Researcher: The target is a precorrin-2 dehydrogenase/sirohydrochlorin ferrochelatase family protein from Frisingicoccus sp.

Target sequence: MSAFPVFMEMEDETCLIVGGGRVAYRKAHALCQTGARVHVISKTFDERFVGLKKDGVQCHEVNDGVEAVKDWLECENIALLICATDDAEINHRLACLGKMHHIPVNSATNPKDCTFYFPSLVRRGDLTIGVSTGGKVPALSRMAAEQIGQMFPDWYGKLTRVSGQAREKMKGLSFSFEERKNILESILKTGIKYEGNIDEATVDQMIQKNQAVEKNDH

Starting minibinder: GKYDDWERLFKREIIYGGYTVLIDVFKKGDEAVLFVDAYLNNGWDSDDEDDEIDFDEYFDDFKKLFKSSKSVNELRNKTIKLIKEKIN

Co-folded model of the target and the binder:
Amino acid sequence: MSAFPVFMEMEDETCLIVGGGRVAYRKAHALCQTGARVHVISKTFDERFVGLKKDGVQCHEVNDGVEAVKDWLECENIALLICATDDAEINHRLACLGKMHHIPVNSATNPKDCTFYFPSLVRRGDLTIGVSTGGKVPALSRMAAEQIGQMFPDWYGKLTRVSGQAREKMKGLSFSFEERKNILESILKTGIKYEGNIDEATVDQMIQKNQAVEKNDH
Amino acid sequence: GKYDDWERLFKREIIYGGYTVLIDVFKKGDEAVLFVDAYLNNGWDSDDEDDEIDFDEYFDDFKKLFKSSKSVNELRNKTIKLIKEKIN
């Protein structure tokens, strides 16, 4: 048994979360950051949900979460179902319902009901690193993520952005694959050497130097 | 709800001391509210829900920071510092 690690594109996908406590809040927050359309269903909501509502999360007061989910599954394509009530029996029923509709399910109260897991995260802009032990040793996942985060300081976010822009610029120029690879590796090594102190002007100069050499080379 | 007409001053998500920390601050006139939630960054496995930190005792300190801060940036930086001290 093992989970296969993937990154899912969630922009404009619909996520359904059942529960209005802290667990539901944390998961709605994380999914909202991805550009997903997040719907939360609960009898009551923690006061912290005021911020999520301002961020576009839709909160629905409902007395019967299981019946509400049935209605949603009949009318909407749901990308992820999150069962985050404080009632393990209700979470199990919701998980079974999601599985019957072939929807990825995460449950707050029973790991065996889950078909996917959230990793420990390290985030540096677009550079995203996820660590998981498949639920076997969560503390190890956290400790590993902490050590990895120390190896990748915050300036890796800038390095990722600047290097990505350089890569796109080089695609619009007459470089071979090998030339683009070598130039990009040089940009990355320089950026790492100077701890993220590399700007667009320096990168543009590095690209221009290799254009001039290419034009003058016989 | 109660805070629907309140103005958000800032929000932040940080990872510090092995915790994921969600910070959201609102104001209405001379009043402010601090929402903080901190939980272990070990994934969303159900077995780890009992590792939460309670920040209720620092709410009065936050109110003092709100009244004494001259900018949102100053308030944010001091609030984050206060929260990090609690996690330590």

How does the binder sit?

Modeller: Its sheet lies against target helices bearing Arg22, Arg26 and Glu47 through Asp55. The loop after its third strand reaches toward target Phe118, Ser120 and Pro138. All structures and binding effects here, however plausible, are computed rather than measured.

Researcher: What does p.Glu13Asp/p.Phe26Tyr/p.Asp37Val/p.Asn42Asp do?

Modeller: It is predicted to bind worse. In the binder's third strand, Val37 replaces salt bridges to target Arg22 and Arg26 with packing, a plausible cost. Asp13, Tyr26 and Asp42 largely keep their old partners. The starting design remains the parent sequence.

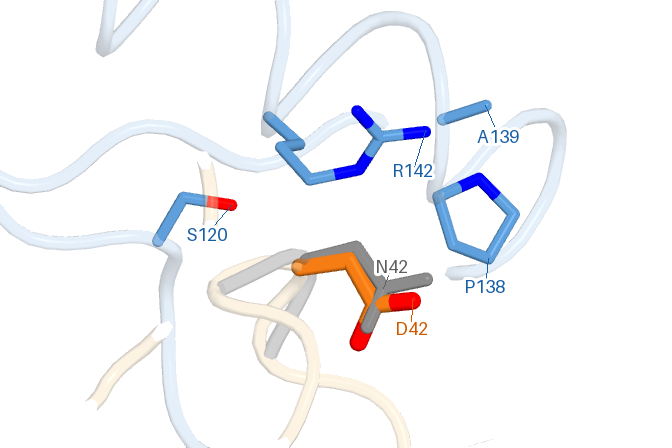
Binder p.Asn42Asp near target Pro138 and Arg142, with the old side chain gray, the new one orange and target residues blue. Here and below, any dashes link polar atoms that lie close in one sampled model; the discussion ignores those that don't recur across predictions.

Researcher: And p.Ile14Met/p.Leu40Pro/p.Asn42Asp/p.Ser46Gln?

Modeller: Predicted binding is stronger, and this variant becomes the parent sequence. In the loop, Asp42 now forms a salt bridge with target Arg142, where asparagine only packed. Pro40 still rests on that arginine, Gln46 loses the hold on target Ala108 and Thr109, and Met14 makes no steady contact. The charge pair may help, but Asp42 also appeared in the previous variant and cannot take sole credit.

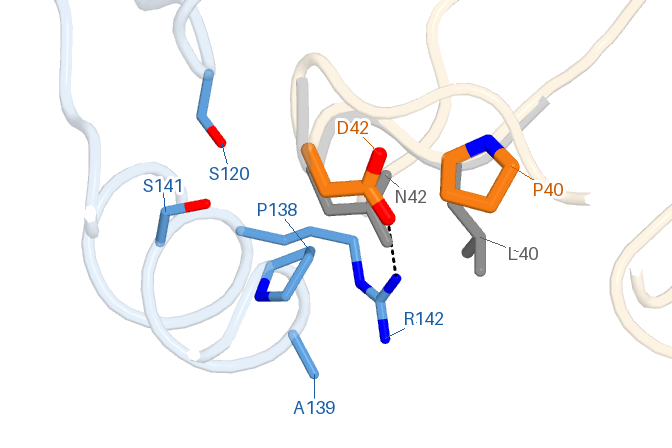
Binder p.Asn42Asp/p.Leu40Pro near target Pro138 and Arg142.

Researcher: What about p.Val36Ala/p.Trp44Asp?

Modeller: This is expected to enhance affinity, and both mutations join the parent sequence. Ala36 keeps its backbone hydrogen bond to target Arg48. In the loop, Trp44 lay against target Pro111, Tyr117, Gly135 and Pro138. Asp44 instead pairs with target Lys27 and hydrogen-bonds to Asn106 and the Phe118 backbone, while neighbouring binder Asp45 gains a bond to target Ser132. A small carboxylate probably suits these polar groups better than a bulky ring.

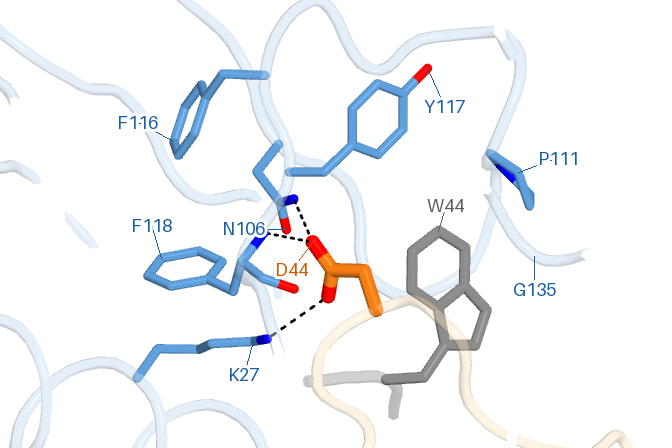
Binder p.Trp44Asp near target Lys27, Asn106, Tyr117 and Phe118.

Researcher: How does p.Asp42Lys/p.Asp45Ala/p.Glu52Val/p.Asp56Ser fare?

Modeller: Predicted binding is weaker, so the parent sequence stays. Lys42 loses the salt bridge to target Arg142, and Val52 loses those to Arg22 and Arg26. Ala45 cannot reproduce aspartate's hydrogen bonds to target Ser132, Thr133, Gly135 and Ser141. Any of these loop changes could matter, while binder position 56 has no steady partner.

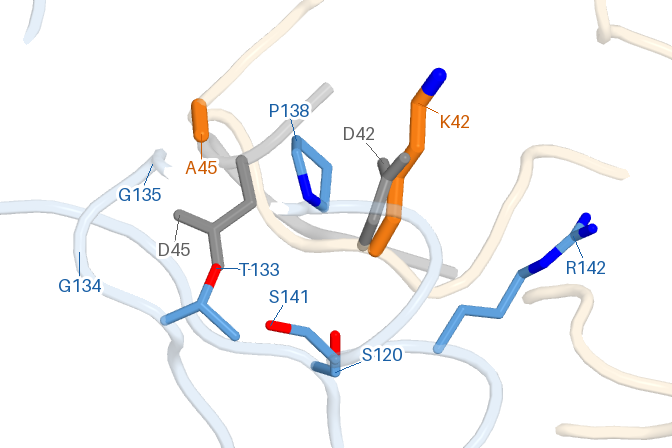
Binder p.Asp45Ala/p.Asp42Lys near target Thr133, Gly135, Ser141 and Arg142.

Researcher: What follows from p.Gly17Lys/p.Asp56Leu?

Modeller: It is predicted to bind far worse. Binder loop position 17 only grazes target Glu146 before and after, and position 56 stays off the interface. Binder Asp45 loses bonds to target Ser132 and Thr133, but the mutated residues' own contacts don't explain the drop.

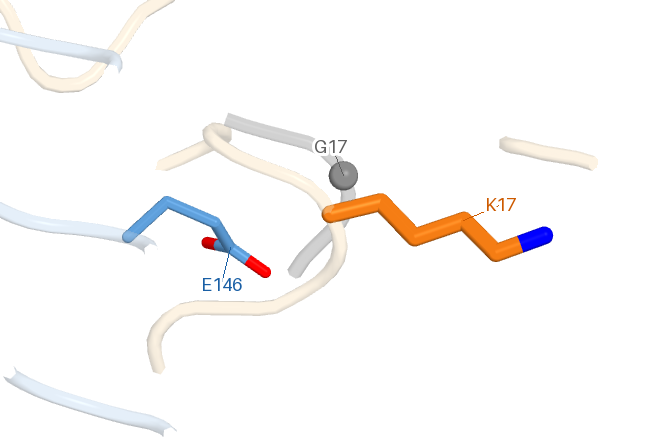
Binder p.Gly17Lys near target Glu146.

Researcher: And p.Lys11Leu/p.Asp42Asn/p.Asp45Glu/p.Glu52Asp?

Modeller: Those mutations are expected to reduce affinity. In the first strand, Leu11 trades a salt bridge with target Asp55 for packing on His29. Asn42 only hydrogen-bonds to target Arg142, and the shorter Asp52 reaches Arg26 but not Arg22. Glu45 keeps target Ser132 and Gly135 but loses Thr133 and Ser141, suggesting that length matters as well as charge.

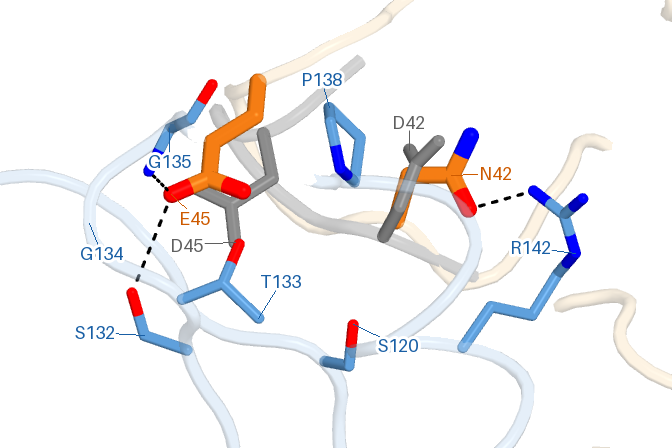
Binder p.Asp45Glu/p.Asp42Asn near target Ser132, Gly135 and Arg142.

Researcher: What happens with p.Asp45Ser/p.Phe66Tyr?

Modeller: The variant is predicted to bind more weakly. Ser45 merely brushes target Pro138, without aspartate's hydrogen bonds, and binder Asp42 loses its salt bridge. Position 66, in a binder helix, makes no steady target contact, so the loop change is the likelier cause.

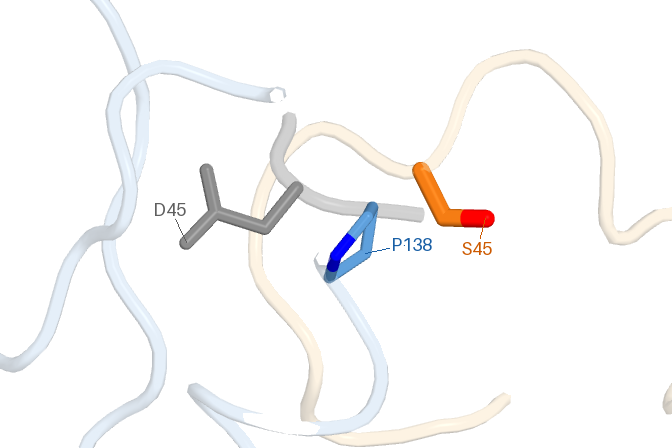
Binder p.Asp45Ser near target Pro138, with the old binder laid onto the new pose.

Researcher: How about p.Phe35Leu/p.Glu49Asp?

Modeller: Predicted binding is weaker. In the third strand, Phe35 covers target Glu47, Arg48 and Val50, whereas Leu35 misses Val50. Binder loop position 49 has no steady partner either way, so the smaller packing surface may be responsible.

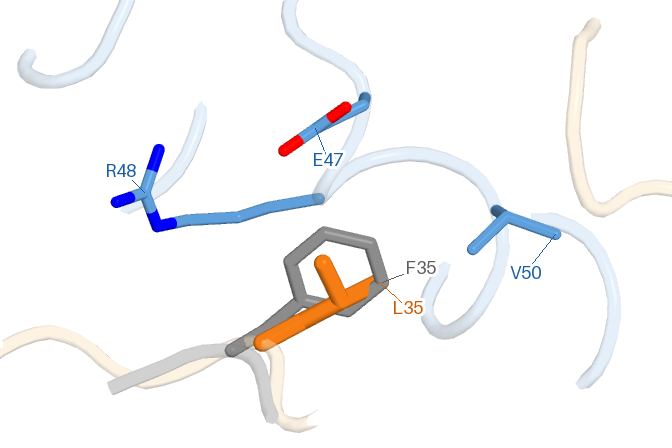
Binder p.Phe35Leu near target Glu47, Arg48 and Val50.

Researcher: What does p.Gly18Tyr/p.Leu22Trp/p.Phe35Tyr/p.Asp45Thr give?

Modeller: It is expected to reduce affinity sharply. Binder Trp22 and Tyr35 add hydrogen bonds to target His29 and Glu47 respectively, and Tyr18 swaps a backbone bond to Glu146 for contact with Arg142. However, Thr45 loses aspartate's bonding network, and binder Tyr3 stops packing on target Glu47 and Val50. The added contacts apparently don't compensate.

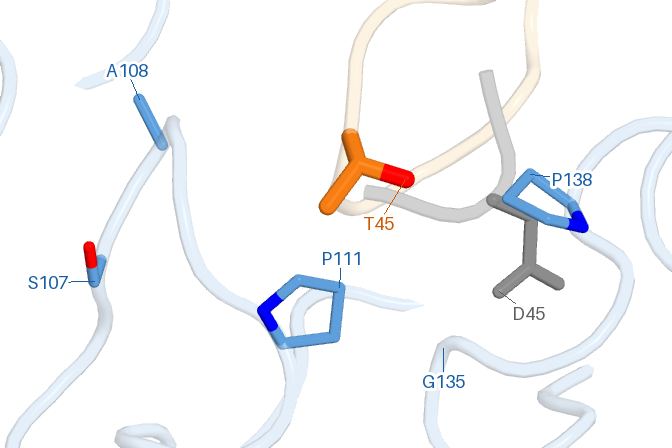
Binder p.Asp45Thr near target Ala108 and Pro138, with the old binder laid onto the new pose.

Researcher: And p.Tyr3Leu/p.Arg8Asp/p.Asp42Glu/p.Asp47Lys?

Modeller: This is predicted to bind much worse, and its placement is too uncertain to describe new contacts. In the parent sequence, Tyr3 packs on target Val50, Arg8 pairs with Asp55, Asp42 pairs with Arg142, and Asp47 touches Pro138. Reversing the charge at binder position 8 could repel target Asp55, but that is conjecture.

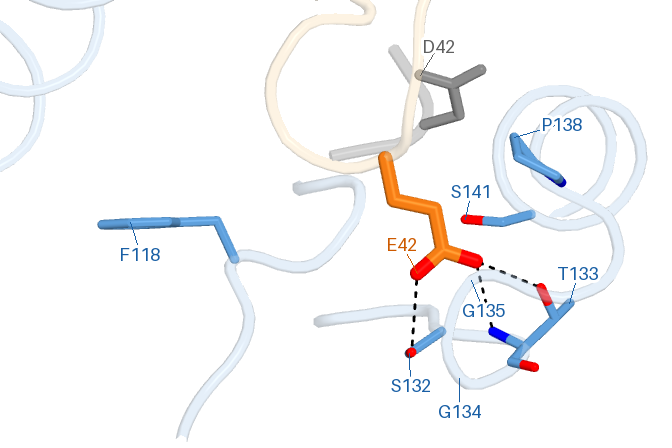
Binder p.Asp42Glu with target Phe118, Ser132, Pro138 and Ser141.

Researcher: What about p.Asp45Ser/p.Asn77Asp?

Modeller: It is predicted to bind worse. Ser45 again loses the hydrogen bonds, and binder Asp44 lets go of target Lys27. Helix position 77 of the binder is off the interface. Serine's similar result alongside different mutations strengthens the case for aspartate at 45.

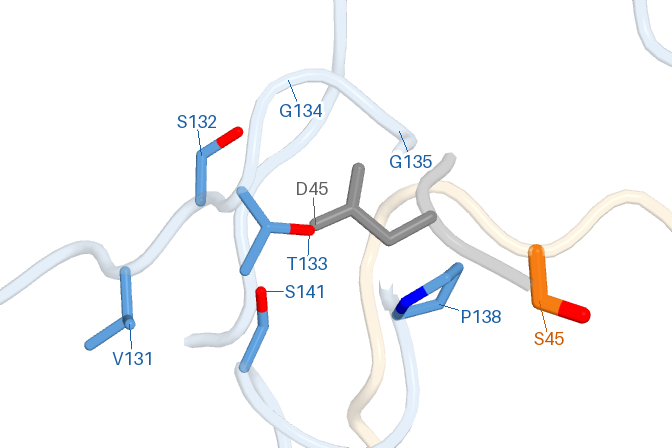
Binder p.Asp45Ser near target Ser132, Thr133, Pro138 and Ser141.

Researcher: How does p.Tyr3Phe/p.Asn41Asp compare?

Modeller: Predicted binding is far weaker. Phe3 preserves the packing on target Glu47 and Val50. In the loop, Asp41 keeps its backbone bond to target Ser120 but loses the bond to the Leu121 backbone, perhaps because it lacks asparagine's amide donor. Binder Asp42 also loses its salt bridge.

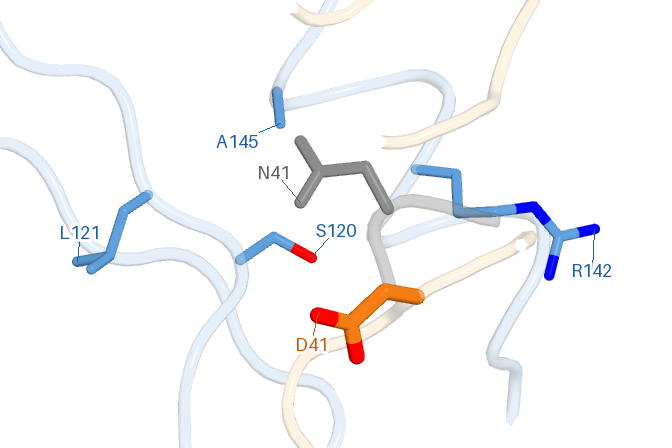
Binder p.Asn41Asp near target Ser120, Leu121 and Arg142.

Researcher: What comes of p.Tyr3Phe/p.Glu13Tyr/p.Ile15Val/p.Glu52Leu?

Modeller: The variant is predicted to bind much more weakly. In the first strand, Tyr13 packs on target His29 without glutamate's hydrogen bonds to His29 and Gln33, and Val15 remains marginal. Phe3 retains only target Val50. Leu52 cannot form salt bridges with target Arg22 and Arg26, so lost polar pairing is a likely contributor.

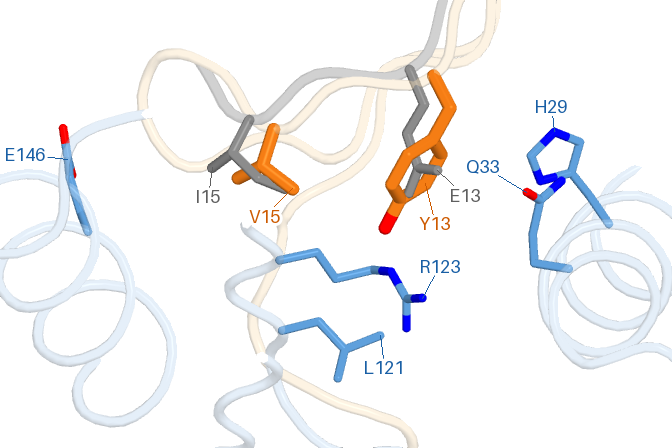
Binder p.Glu13Tyr/p.Ile15Val near target His29, Gln33 and Leu121.

Researcher: And p.Tyr3Phe/p.Gly18Ile/p.Phe35Arg/p.Asp37Ser?

Modeller: These are expected to reduce affinity greatly. Arg35 gains a salt bridge to target Glu47 but abandons the ring's packing, and Ser37 loses the bridges to Arg22 and Arg26. Ile18 gives up the backbone bond to target Glu146, while Phe3 hardly makes contact. The new charge pair seems a poor exchange.

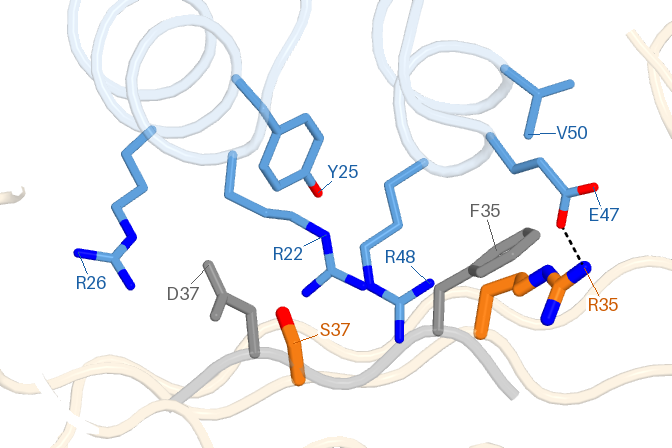
Binder p.Phe35Arg/p.Asp37Ser near target Arg22, Arg26, Glu47 and Val50.

Researcher: What does p.Asp24Glu/p.Tyr39Leu do?

Modeller: Predicted binding is much weaker, and the binder shifts. In the second strand, Asp24 only skimmed target Gly51. The longer Glu24 hydrogen-bonds to target Tyr25 but brings its negative charge near Asp55. In the third strand, Leu39 loses most of tyrosine's packing on target Arg26. Repulsion and lost packing could both contribute.

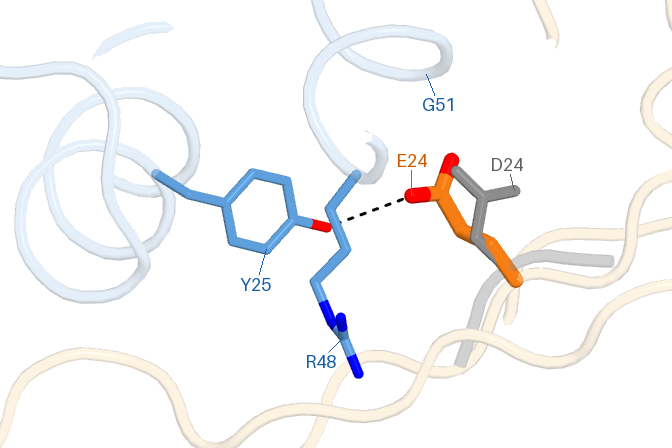
Binder p.Asp24Glu near target Tyr25, Arg48 and Gly51.

Researcher: How about p.Arg8Gln/p.Tyr39His?

Modeller: It is predicted to bind far worse. In the first strand, neutral Gln8 loses arginine's salt bridge to target Asp55 and its bond to the Gly51 backbone. His39 still packs on target Arg26 and adds a hydrogen bond, making position 8 the more evident suspect.

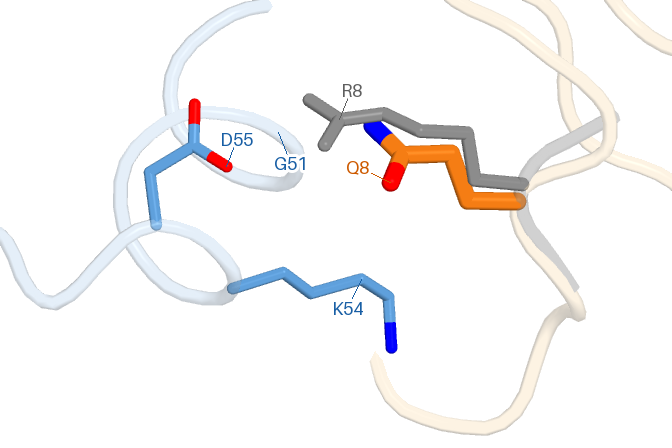
Binder p.Arg8Gln near target Gly51, Lys54 and Asp55.

Researcher: What happens with p.Phe35Tyr/p.Ala36Ser/p.Tyr39Val/p.Gly43His?

Modeller: A large reduction in affinity is expected. Tyr35, Ser36 and Val39 keep their target partners, and Tyr35 adds a bond to target Glu47. His43 packs on target Tyr117 and Phe118, where glycine made little contact. Its bulk may disturb the loop, since binder Asn41 loses its bond to target Leu121 and Asp44 its bridge to Lys27.

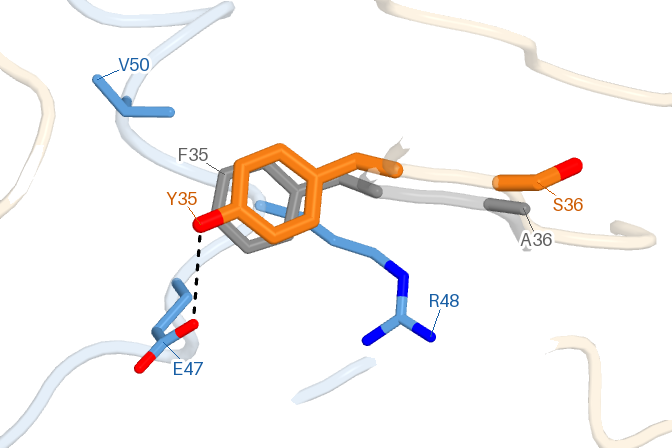
Binder p.Phe35Tyr/p.Ala36Ser near target Glu47, Arg48 and Val50.

Researcher: And p.Arg8Glu/p.Glu13Lys/p.Phe35Asn/p.Asp42Gln?

Modeller: This variant is predicted to bind far more weakly. Glu8 sets a like charge beside target Asp55, and Lys13 loses the hydrogen bonds to His29 and Gln33. Asn35 packs only on target Arg48, while Gln42 offers Arg142 a hydrogen bond in place of a salt bridge. The damage may well be shared.

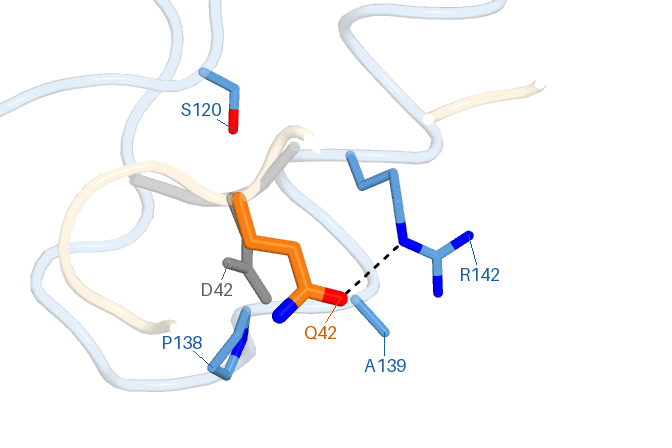
Binder p.Asp42Gln near target Pro138 and Arg142.

Researcher: Which design comes out best?

Modeller: The parent sequence carrying p.Ile14Met/p.Val36Ala/p.Leu40Pro/p.Asn42Asp/p.Trp44Asp/p.Ser46Gln. It is predicted to bind more tightly than the start, with a confidently modelled interface.

Final sequence: GKYDDWERLFKREMIYGGYTVLIDVFKKGDEAVLFADAYPNDGDDQDDEDDEIDFDEYFDDFKKLFKSSKSVNELRNKTIKLIKEKIN

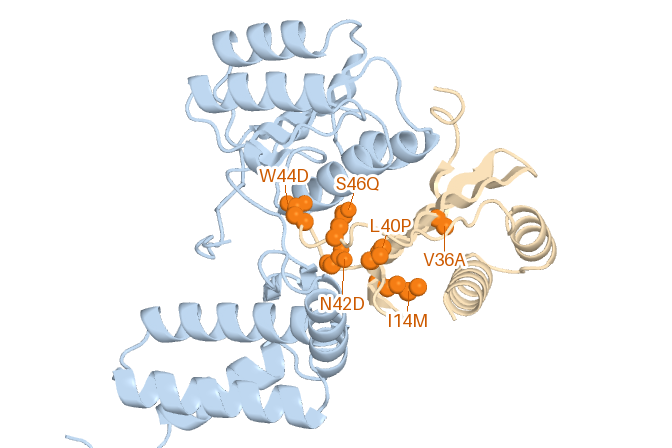
The final complex, with the target pale blue, the binder pale orange and side chains that differ from the start as orange spheres.

Researcher: What does this target want from a binder?

Modeller: The predictions favor a loop of short polar side chains: Asn41 for the target's Leu121 backbone, Asp42 for Arg142, Asp44 for Lys27 and Asn106, and Asp45 for Ser132, Thr133, Gly135 and Ser141. They also favor acidic binder residues at 37 and 52 facing target Arg22 and Arg26, Arg8 and Lys11 facing Asp55, and Glu13 bonding to His29 and Gln33. Binder Tyr3, Phe26 and Phe35 supply aromatic packing around target Val50, and Tyr39 covers Arg26.

They disfavor replacing Asp45, even with glutamate, putting acids near target Asp55, trading salt bridges for hydrophobic groups, and enlarging the binder's loop glycines at 17, 18 and 43. Because mutations always came in groups, each single-position preference remains an inference.